# Reshaping a minibinder against a Spirosoma DUF4160 protein

The starting design is a 92-residue minibinder that meets its target mainly through helices 2 and 5 and nearby loops. The target is a DUF4160 domain-containing protein from unclassified Spirosoma, possibly just one domain of it.

Target sequence: MPTYFILSAWRYFARSYDLVYEPCHVHAQKGSRKLCKYWVFADGTIELADSKGLTKRELSTISAVISQEIETIKEAYESYCRQNRIAINYKTRRTIR

Starting design: SENFEEAASRYARGILEGDDPVVALYGLTGVFLKEFASSGDLEVENFVRWFLGNYSKKTLDRMYKNLEVSPEEFEAFLRRMARVTFRKLRRQ

The predicted pose of the binder on its target:
Amino acid sequence: MPTYFILSAWRYFARSYDLVYEPCHVHAQKGSRKLCKYWVFADGTIELADSKGLTKRELSTISAVISQEIETIKEAYESYCRQNRIAINYKTRRTIR
Amino acid sequence: SENFEEAASRYARGILEGDDPVVALYGLTGVFLKEFASSGDLEVENFVRWFLGNYSKKTLDRMYKNLEVSPEEFEAFLRRMARVTFRKLRRQ
């Protein structure tokens, strides 16, 4: 699954190899120097996993974009998983029993 | 509370002059989708045509420039947002 969408020169994508071993995630990349990764939880919320070369403002904008596009992202992820026989997995939060 | 024209003008200004035009674009599109759907029309291409018809070519070109998008990318965005929104409304 290469690309969820592109907007304003940022590419929002997942790496196909990583989806075999990792739950649903979104990378956002602009050029060669700006890259981040967000985990996607089953409830549609997100959490920053890592970033390189981004300002706090850029991360805030990317977080807002991913949150606004979360249904598009989840549908594309699940479609990709079904087509490739990959188990659908979302990041889970710790649960207090 | 803010009516459609007031909210649309504020978000459009955010695209044309603001610090974060991408976030303003989501705001503008949300206000337009709410207004359009209130008429009972849930057709994506009707929405896109109506949205674009609210702005002159000059204004749209400025939006494209500030957002760093092509007209085709802008329309793809509008379709994506409309498809998601209208699908939700149909399920209710």

All structures and outcomes here are computed, not measured.

Along a target helix, the binder's Asp20 meets Thr61, Tyr26 and Arg80 meet Glu69, Val84 and Lys88 meet Glu71, and Arg87 meets Glu75. The binder's Tyr26 and Phe77 also rest on Leu7 in a target strand, while its Leu67 and Glu68 reach the target's Ser8 and Lys30, respectively.

Each candidate is built from, and compared with, the best design so far.

## Candidate 1

Does p.Val69Ile + p.Arg87Asn make a better or a worse binder?

Prediction: A worse binder. In a binder loop, Ile69 settles against the target's Ser8, which valine only grazes. On helix 5, neutral Asn87 gives up arginine's salt bridge to the target's Glu75. Either replacement could be responsible.

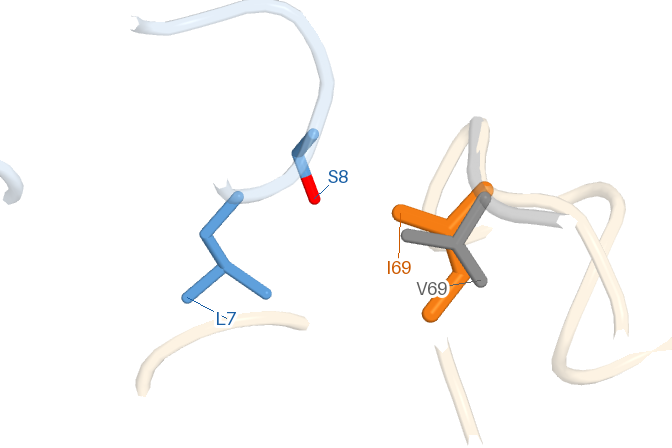
Close-up of p.Val69Ile by the target's Leu7 and Ser8, with the old side chain gray, the new one orange and target residues blue. Here and below, any dashes link polar atoms that lie close in one sampled model; a bond that most other predictions lack is treated as absent in the text.

## Candidate 2

How does p.Tyr26Phe + p.Glu68Asp change predicted affinity?

Prediction: Probably lowers it sharply, and no reliable complex emerges. The binder's Tyr26 lies against the target's Leu7, Val65, Gln68 and Glu69, hydrogen-bonding to the last. Phenylalanine lacks the hydroxyl for that bond, while the shorter Asp68 may fall short of glutamate's salt-bridge partner, the target's Lys30.

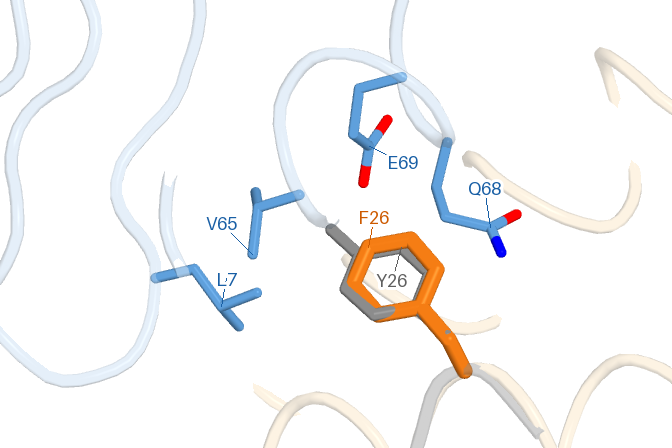
p.Tyr26Phe laid onto the earlier pose, with the target's Leu7, Val65, Gln68 and Glu69.

## Candidate 3

Does p.Tyr26Phe + p.Arg80Glu damage the interface?

Prediction: Yes, binding likely suffers badly, with no dependable placement. The binder's Arg80 lies against the target's Phe5, Glu69 and Thr72 and forms a salt bridge with Glu69. That target carboxylate would now lose both arginine and the tyrosine hydroxyl, and face a like charge.

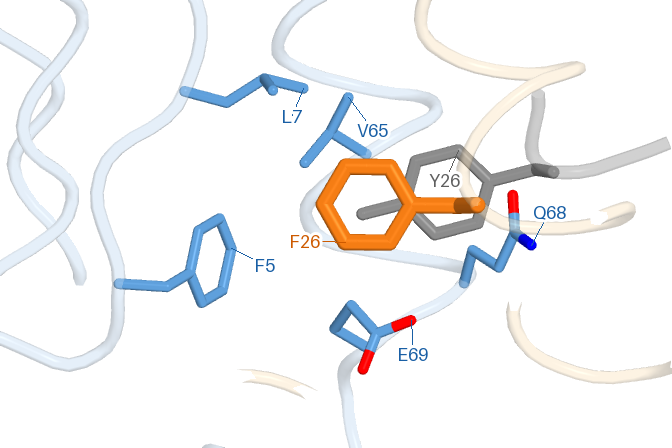
p.Tyr26Phe with the target's Phe5, Leu7, Val65, Gln68 and Glu69.

## Candidate 4

Is the binder better or worse with p.Arg87Thr?

Prediction: Neither; it stays comparable and is not adopted. The salt bridge to the target's Glu75 disappears, while the binder's Val23 settles against the target's Thr61. The bridge appears dispensable, which shifts suspicion in candidate 1 toward Ile69.

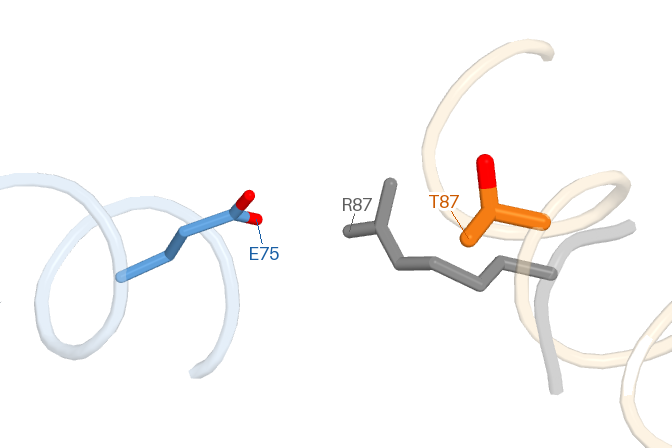
p.Arg87Thr with the target's Glu75.

## Candidate 5

What does p.Asp19Gln + p.Met81His do to predicted affinity?

Prediction: Probably lowers it. The binder's Gln19 and His81 hydrogen-bond to the target's Arg57 and Glu69, respectively, where the old residues make only glancing contact. However, the binder's Arg80 loses packing against the target's Glu69, as do Val84 and Lys88 against its Glu71. The new bonds may not repay a loosened helix 5.

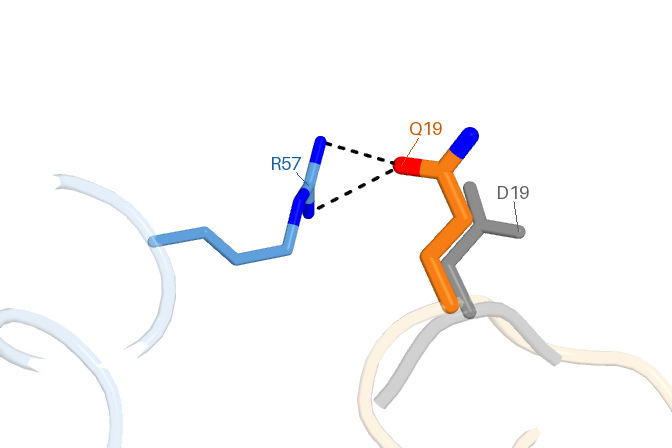
p.Asp19Gln with the target's Arg57.

## Candidate 6

Does p.Val69Phe harm the interface?

Prediction: Yes, binding likely suffers. The ring presses against the target's Leu7 and Ser8, but seems to shift its own loop. The backbone hydrogen bond to the target's Ser8 passes from the binder's Leu67 to Glu68, which loses its salt bridge to the target's Lys30.

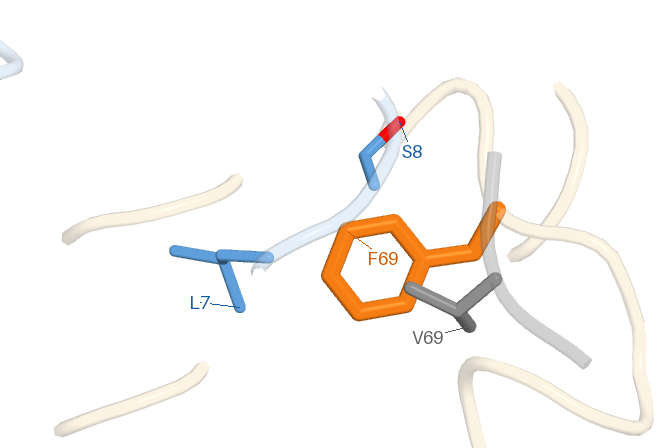
p.Val69Phe with the target's Leu7 and Ser8.

## Candidate 7

Would p.Asp20Tyr + p.Val84Thr give a better or a worse binder?

Prediction: A worse binder. The binder's Asp20 nestles against and hydrogen-bonds to the target's Thr61, whereas tyrosine leans on its Arg57 instead. On helix 5, the more polar Thr84 loses valine's contact with the target's Glu71, and Arg80 and Lys88 also lose packing. Both changes may contribute.

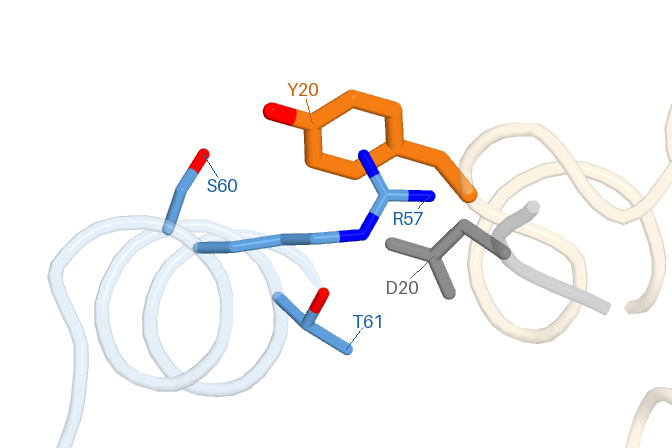
p.Asp20Tyr with the target's Arg57, Ser60 and Thr61.

## Candidate 8

How does predicted affinity respond to p.Phe77Tyr + p.Arg87Phe?

Prediction: It probably drops steeply, and the binder finds no convincing position. The binder's Phe77 rests on the target's Leu7, where an added hydroxyl may crowd a nonpolar contact. Phe87 cannot form a salt bridge with the target's Glu75, though losing that bridge is tolerated with threonine.

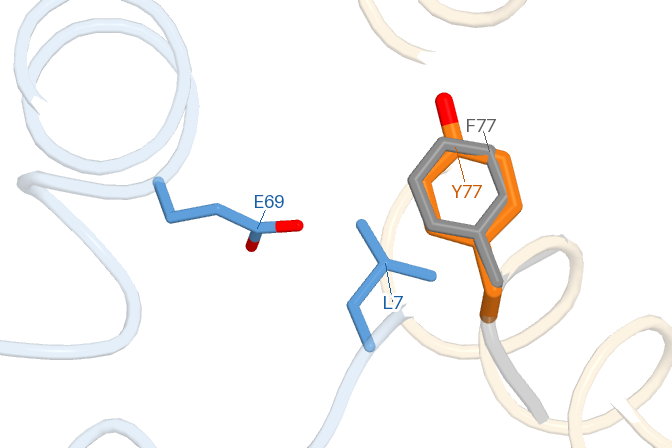
p.Phe77Tyr laid onto the earlier pose, with the target's Leu7 and Glu69.

## Candidate 9

Is the interface damaged by p.Val22Ile + p.Glu73Tyr?

Prediction: Yes, binding likely suffers severely, leaving no trustworthy complex. The binder's Val22 skims the target's Leu7, Ser8, Thr61 and Val65, and its Glu73 skims the target's Ile6. Larger residues may not fit, but such light contacts do not settle the cause.

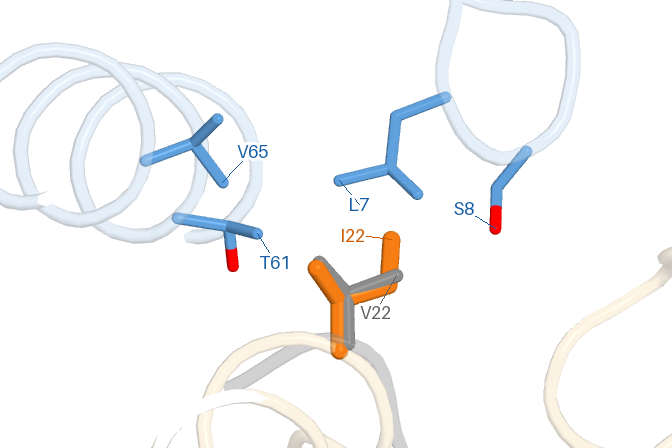
p.Val22Ile with the target's Leu7, Ser8, Thr61 and Val65.

## Candidate 10

Does p.Glu2Pro + p.Val23Ile yield a better or a worse binder?

Prediction: A better binder, and both replacements carry forward. On helix 2, Ile23 sits snugly against the target's Thr61, which valine only brushes, so the extra carbon plausibly fills a gap. Binder position 2 makes no lasting target contact either way, although proline can suit the start of a helix. Neither is tested alone.

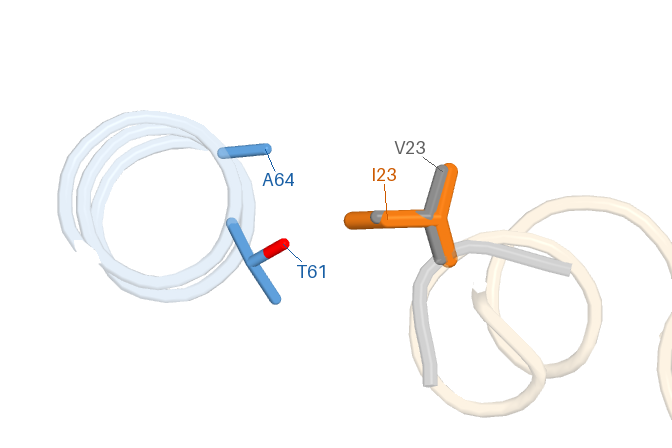
p.Val23Ile with the target's Thr61 and Ala64.

## Candidate 11

How does p.Glu35Lys alter predicted affinity?

Prediction: Probably raises it, so it is kept. This charge reversal on the binder's helix 2 makes no persistent target contact before or after, so contacts do not explain the gain.

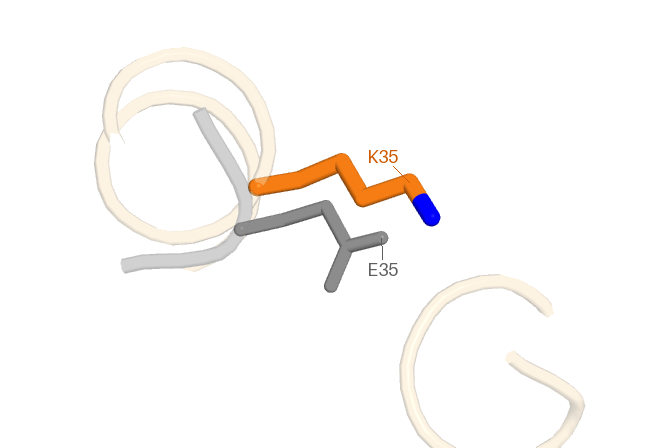
p.Glu35Lys, with no target residue close enough to draw.

## Candidate 12

Does p.Asp19His + p.Leu67Phe impair the interface?

Prediction: Yes, binding likely suffers. The binder's Asp19 by now has a backbone hydrogen bond to the target's Arg57, which histidine loses. Phe67 keeps leucine's backbone bond to the target's Ser8, but the neighboring Glu68 loses its salt bridge to the target's Lys30, perhaps because the ring nudges the loop.

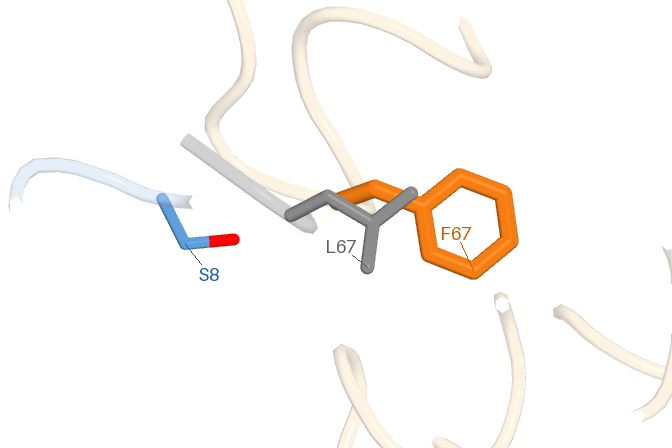
p.Leu67Phe with the target's Ser8.

## Candidate 13

Does p.Arg80Leu + p.Arg87Glu make the binder better or worse?

Prediction: Much worse, with no credible bound arrangement. Leu80 offers hydrocarbon but no charge to the target's Glu69, and Glu87 puts a like charge near the target's Glu75. Helix 5 probably no longer complements this acidic surface.

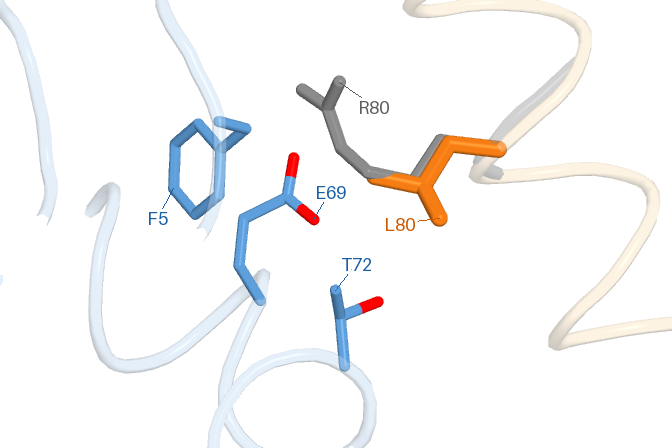
p.Arg80Leu laid onto the earlier pose, with the target's Phe5, Glu69 and Thr72.

## Candidate 14

What happens to predicted affinity with p.Phe77Ala + p.Met81Gln?

Prediction: It probably rises, and both replacements are kept. Ala77 gives up most of the ring's contact with the target's Leu7. Gln81 hydrogen-bonds to the target's Glu69 and the backbone of its Gln68, while the binder's Arg83 gains a salt bridge to the target's Glu75. Removing the ring may let helix 5 settle closer, though the two effects are not separated.

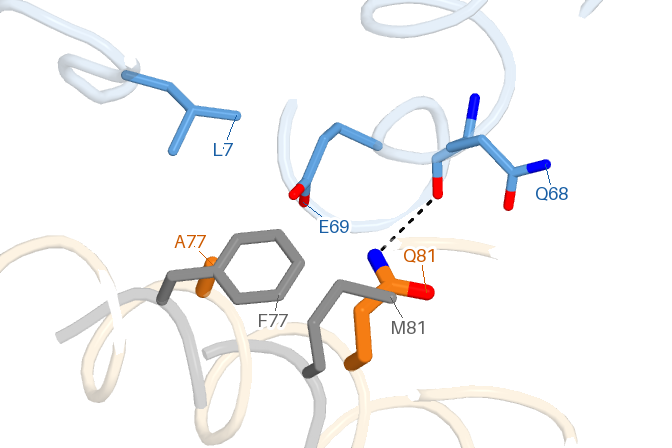
p.Phe77Ala + p.Met81Gln with the target's Leu7, Gln68 and Glu69.

## Candidate 15

Does p.Leu67Lys + p.Val69Ala hurt the interface?

Prediction: Yes, binding likely suffers greatly, and the placement becomes unreliable. The binder's Leu67 makes a backbone bond to the target's Ser8, against which Val69 now also rests. Charging one side chain and trimming the other may unsettle this segment.

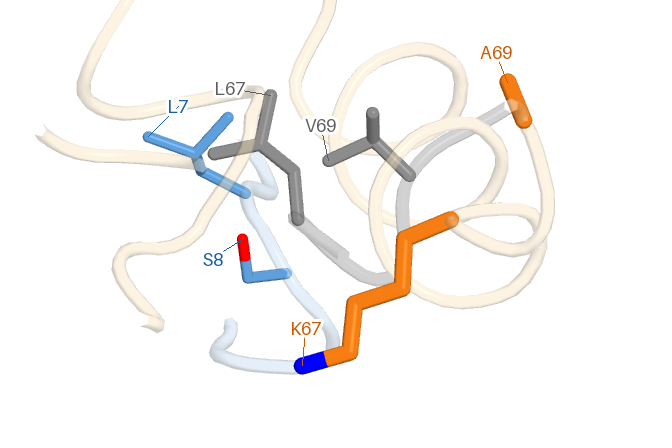
p.Leu67Lys + p.Val69Ala laid onto the earlier pose, with the target's Leu7 and Ser8.

## Candidate 16

Is the binder better or worse for p.Leu67Tyr?

Prediction: Worse. Tyr67 only grazes the target's Ser8, whose hydrogen bond passes to the backbone of the binder's Glu68. The binder's Val69 shifts from the target's Ser8 to Leu7, and its Asp19 loses the bond to the target's Arg57. Leucine's shape apparently helps position the backbone.

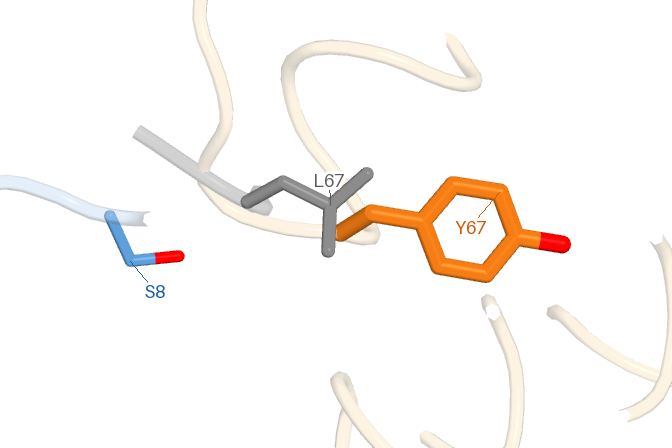
p.Leu67Tyr with the target's Ser8.

## Candidate 17

How does p.Arg80His change predicted affinity?

Prediction: Probably lowers it drastically, leaving no well-defined complex. Histidine is shorter and mostly neutral, so it likely cannot both span the target's Phe5 and Thr72 and pair with its Glu69. This lone replacement shows the model's dependence on the binder's Arg80, consistent with candidates 3 and 13.

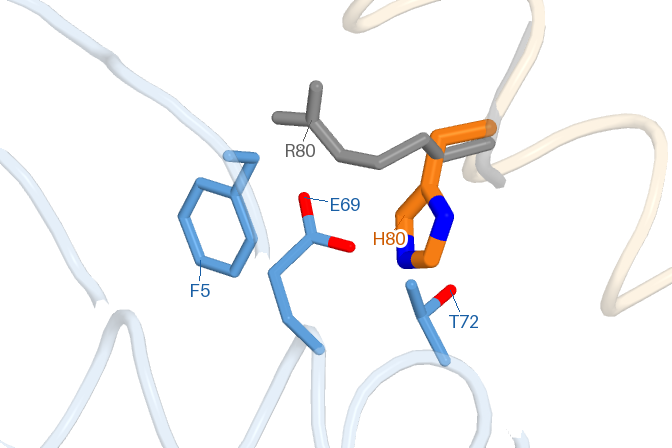
p.Arg80His laid onto the earlier pose, with the target's Phe5, Glu69 and Thr72.

## Candidate 18

Does p.Asp20His + p.Arg87Tyr damage the interface?

Prediction: Yes, binding likely suffers heavily, with no dependable fit. Rings replace the binder's partners for the target's Thr61 and Glu75. As with tyrosine earlier, bulk at binder position 20 may disturb a compact hydrogen bond, but Tyr87 could also contribute.

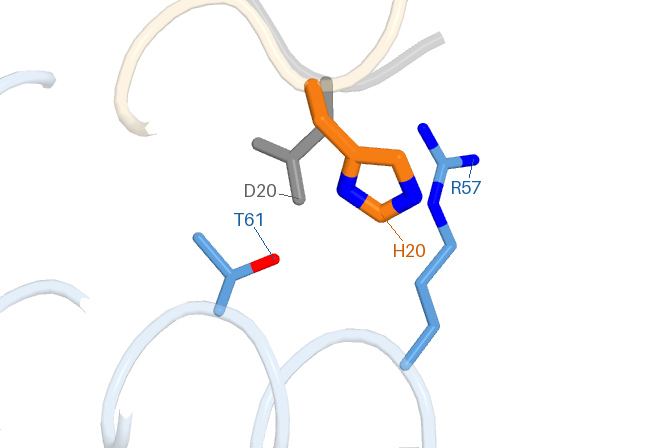
p.Asp20His laid onto the earlier pose, with the target's Arg57 and Thr61.

## Candidate 19

Does p.Ala77Phe + p.Lys88Asp produce a better or a worse binder?

Prediction: A far worse binder. Phe77 regains contact with the target's Leu7, but the binder's Gln81 loses its bond to the target's Gln68 backbone, and Arg83 its bridge to the target's Glu75. Asp88 abandons lysine's now faint contact with the target's Glu71. Both a wedging ring and charge repulsion are plausible.

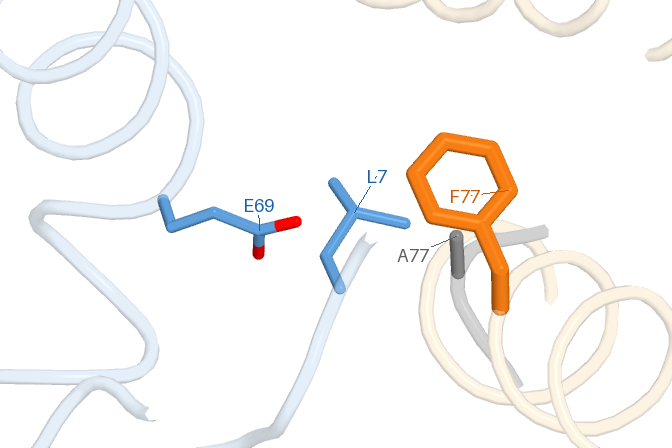
p.Ala77Phe with the target's Leu7 and Glu69.

## The final design

Candidate 14 is the best overall, with a confidently modeled interface and far better predicted binding than the start. It carries p.Glu2Pro + p.Val23Ile + p.Glu35Lys + p.Phe77Ala + p.Met81Gln.

Final sequence: SPNFEEAASRYARGILEGDDPVIALYGLTGVFLKKFASSGDLEVENFVRWFLGNYSKKTLDRMYKNLEVSPEEFEAALRRQARVTFRKLRRQ

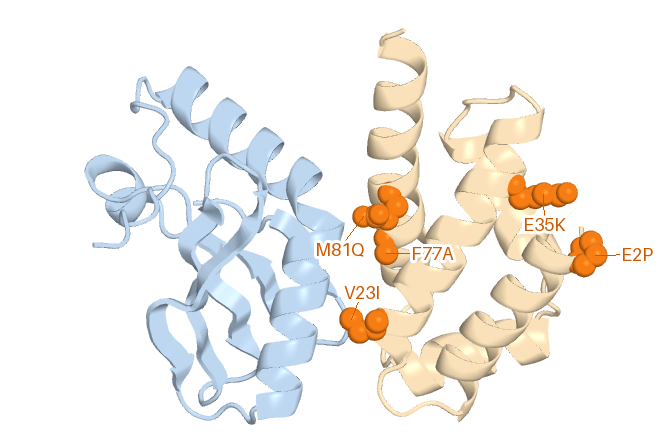
The whole final complex, with the target pale blue, the binder pale orange and side chains that differ from the start as orange spheres.

## What does this target want from a binder?

The predictions favor surrounding the target's Glu69 with hydrogen-bond donors: the binder's Tyr26, Arg80 and Gln81. Arg80 has the clearest support, and supplies length as well as positive charge. Tyr26 also covers the target's Leu7 and Val65, though it is never replaced alone.

Near the target's Thr61, they favor a compact polar Asp20 and a branched nonpolar Ile23 on the binder. Near the target's Ser8 and Lys30, they favor keeping the binder's Leu67, Glu68 and Val69. On helix 5, a small Ala77 accompanies Gln81, Val84 rests against the target's Glu71, and Arg83 and Arg87 pair with its Glu75, although threonine is tolerated at 87.

The predictions argue against aromatic rings at binder positions 67 and 69 and, less conclusively, at 20 and 77. They also disfavor acidic residues where helix 5 faces the target's glutamates, though these appear only in paired replacements.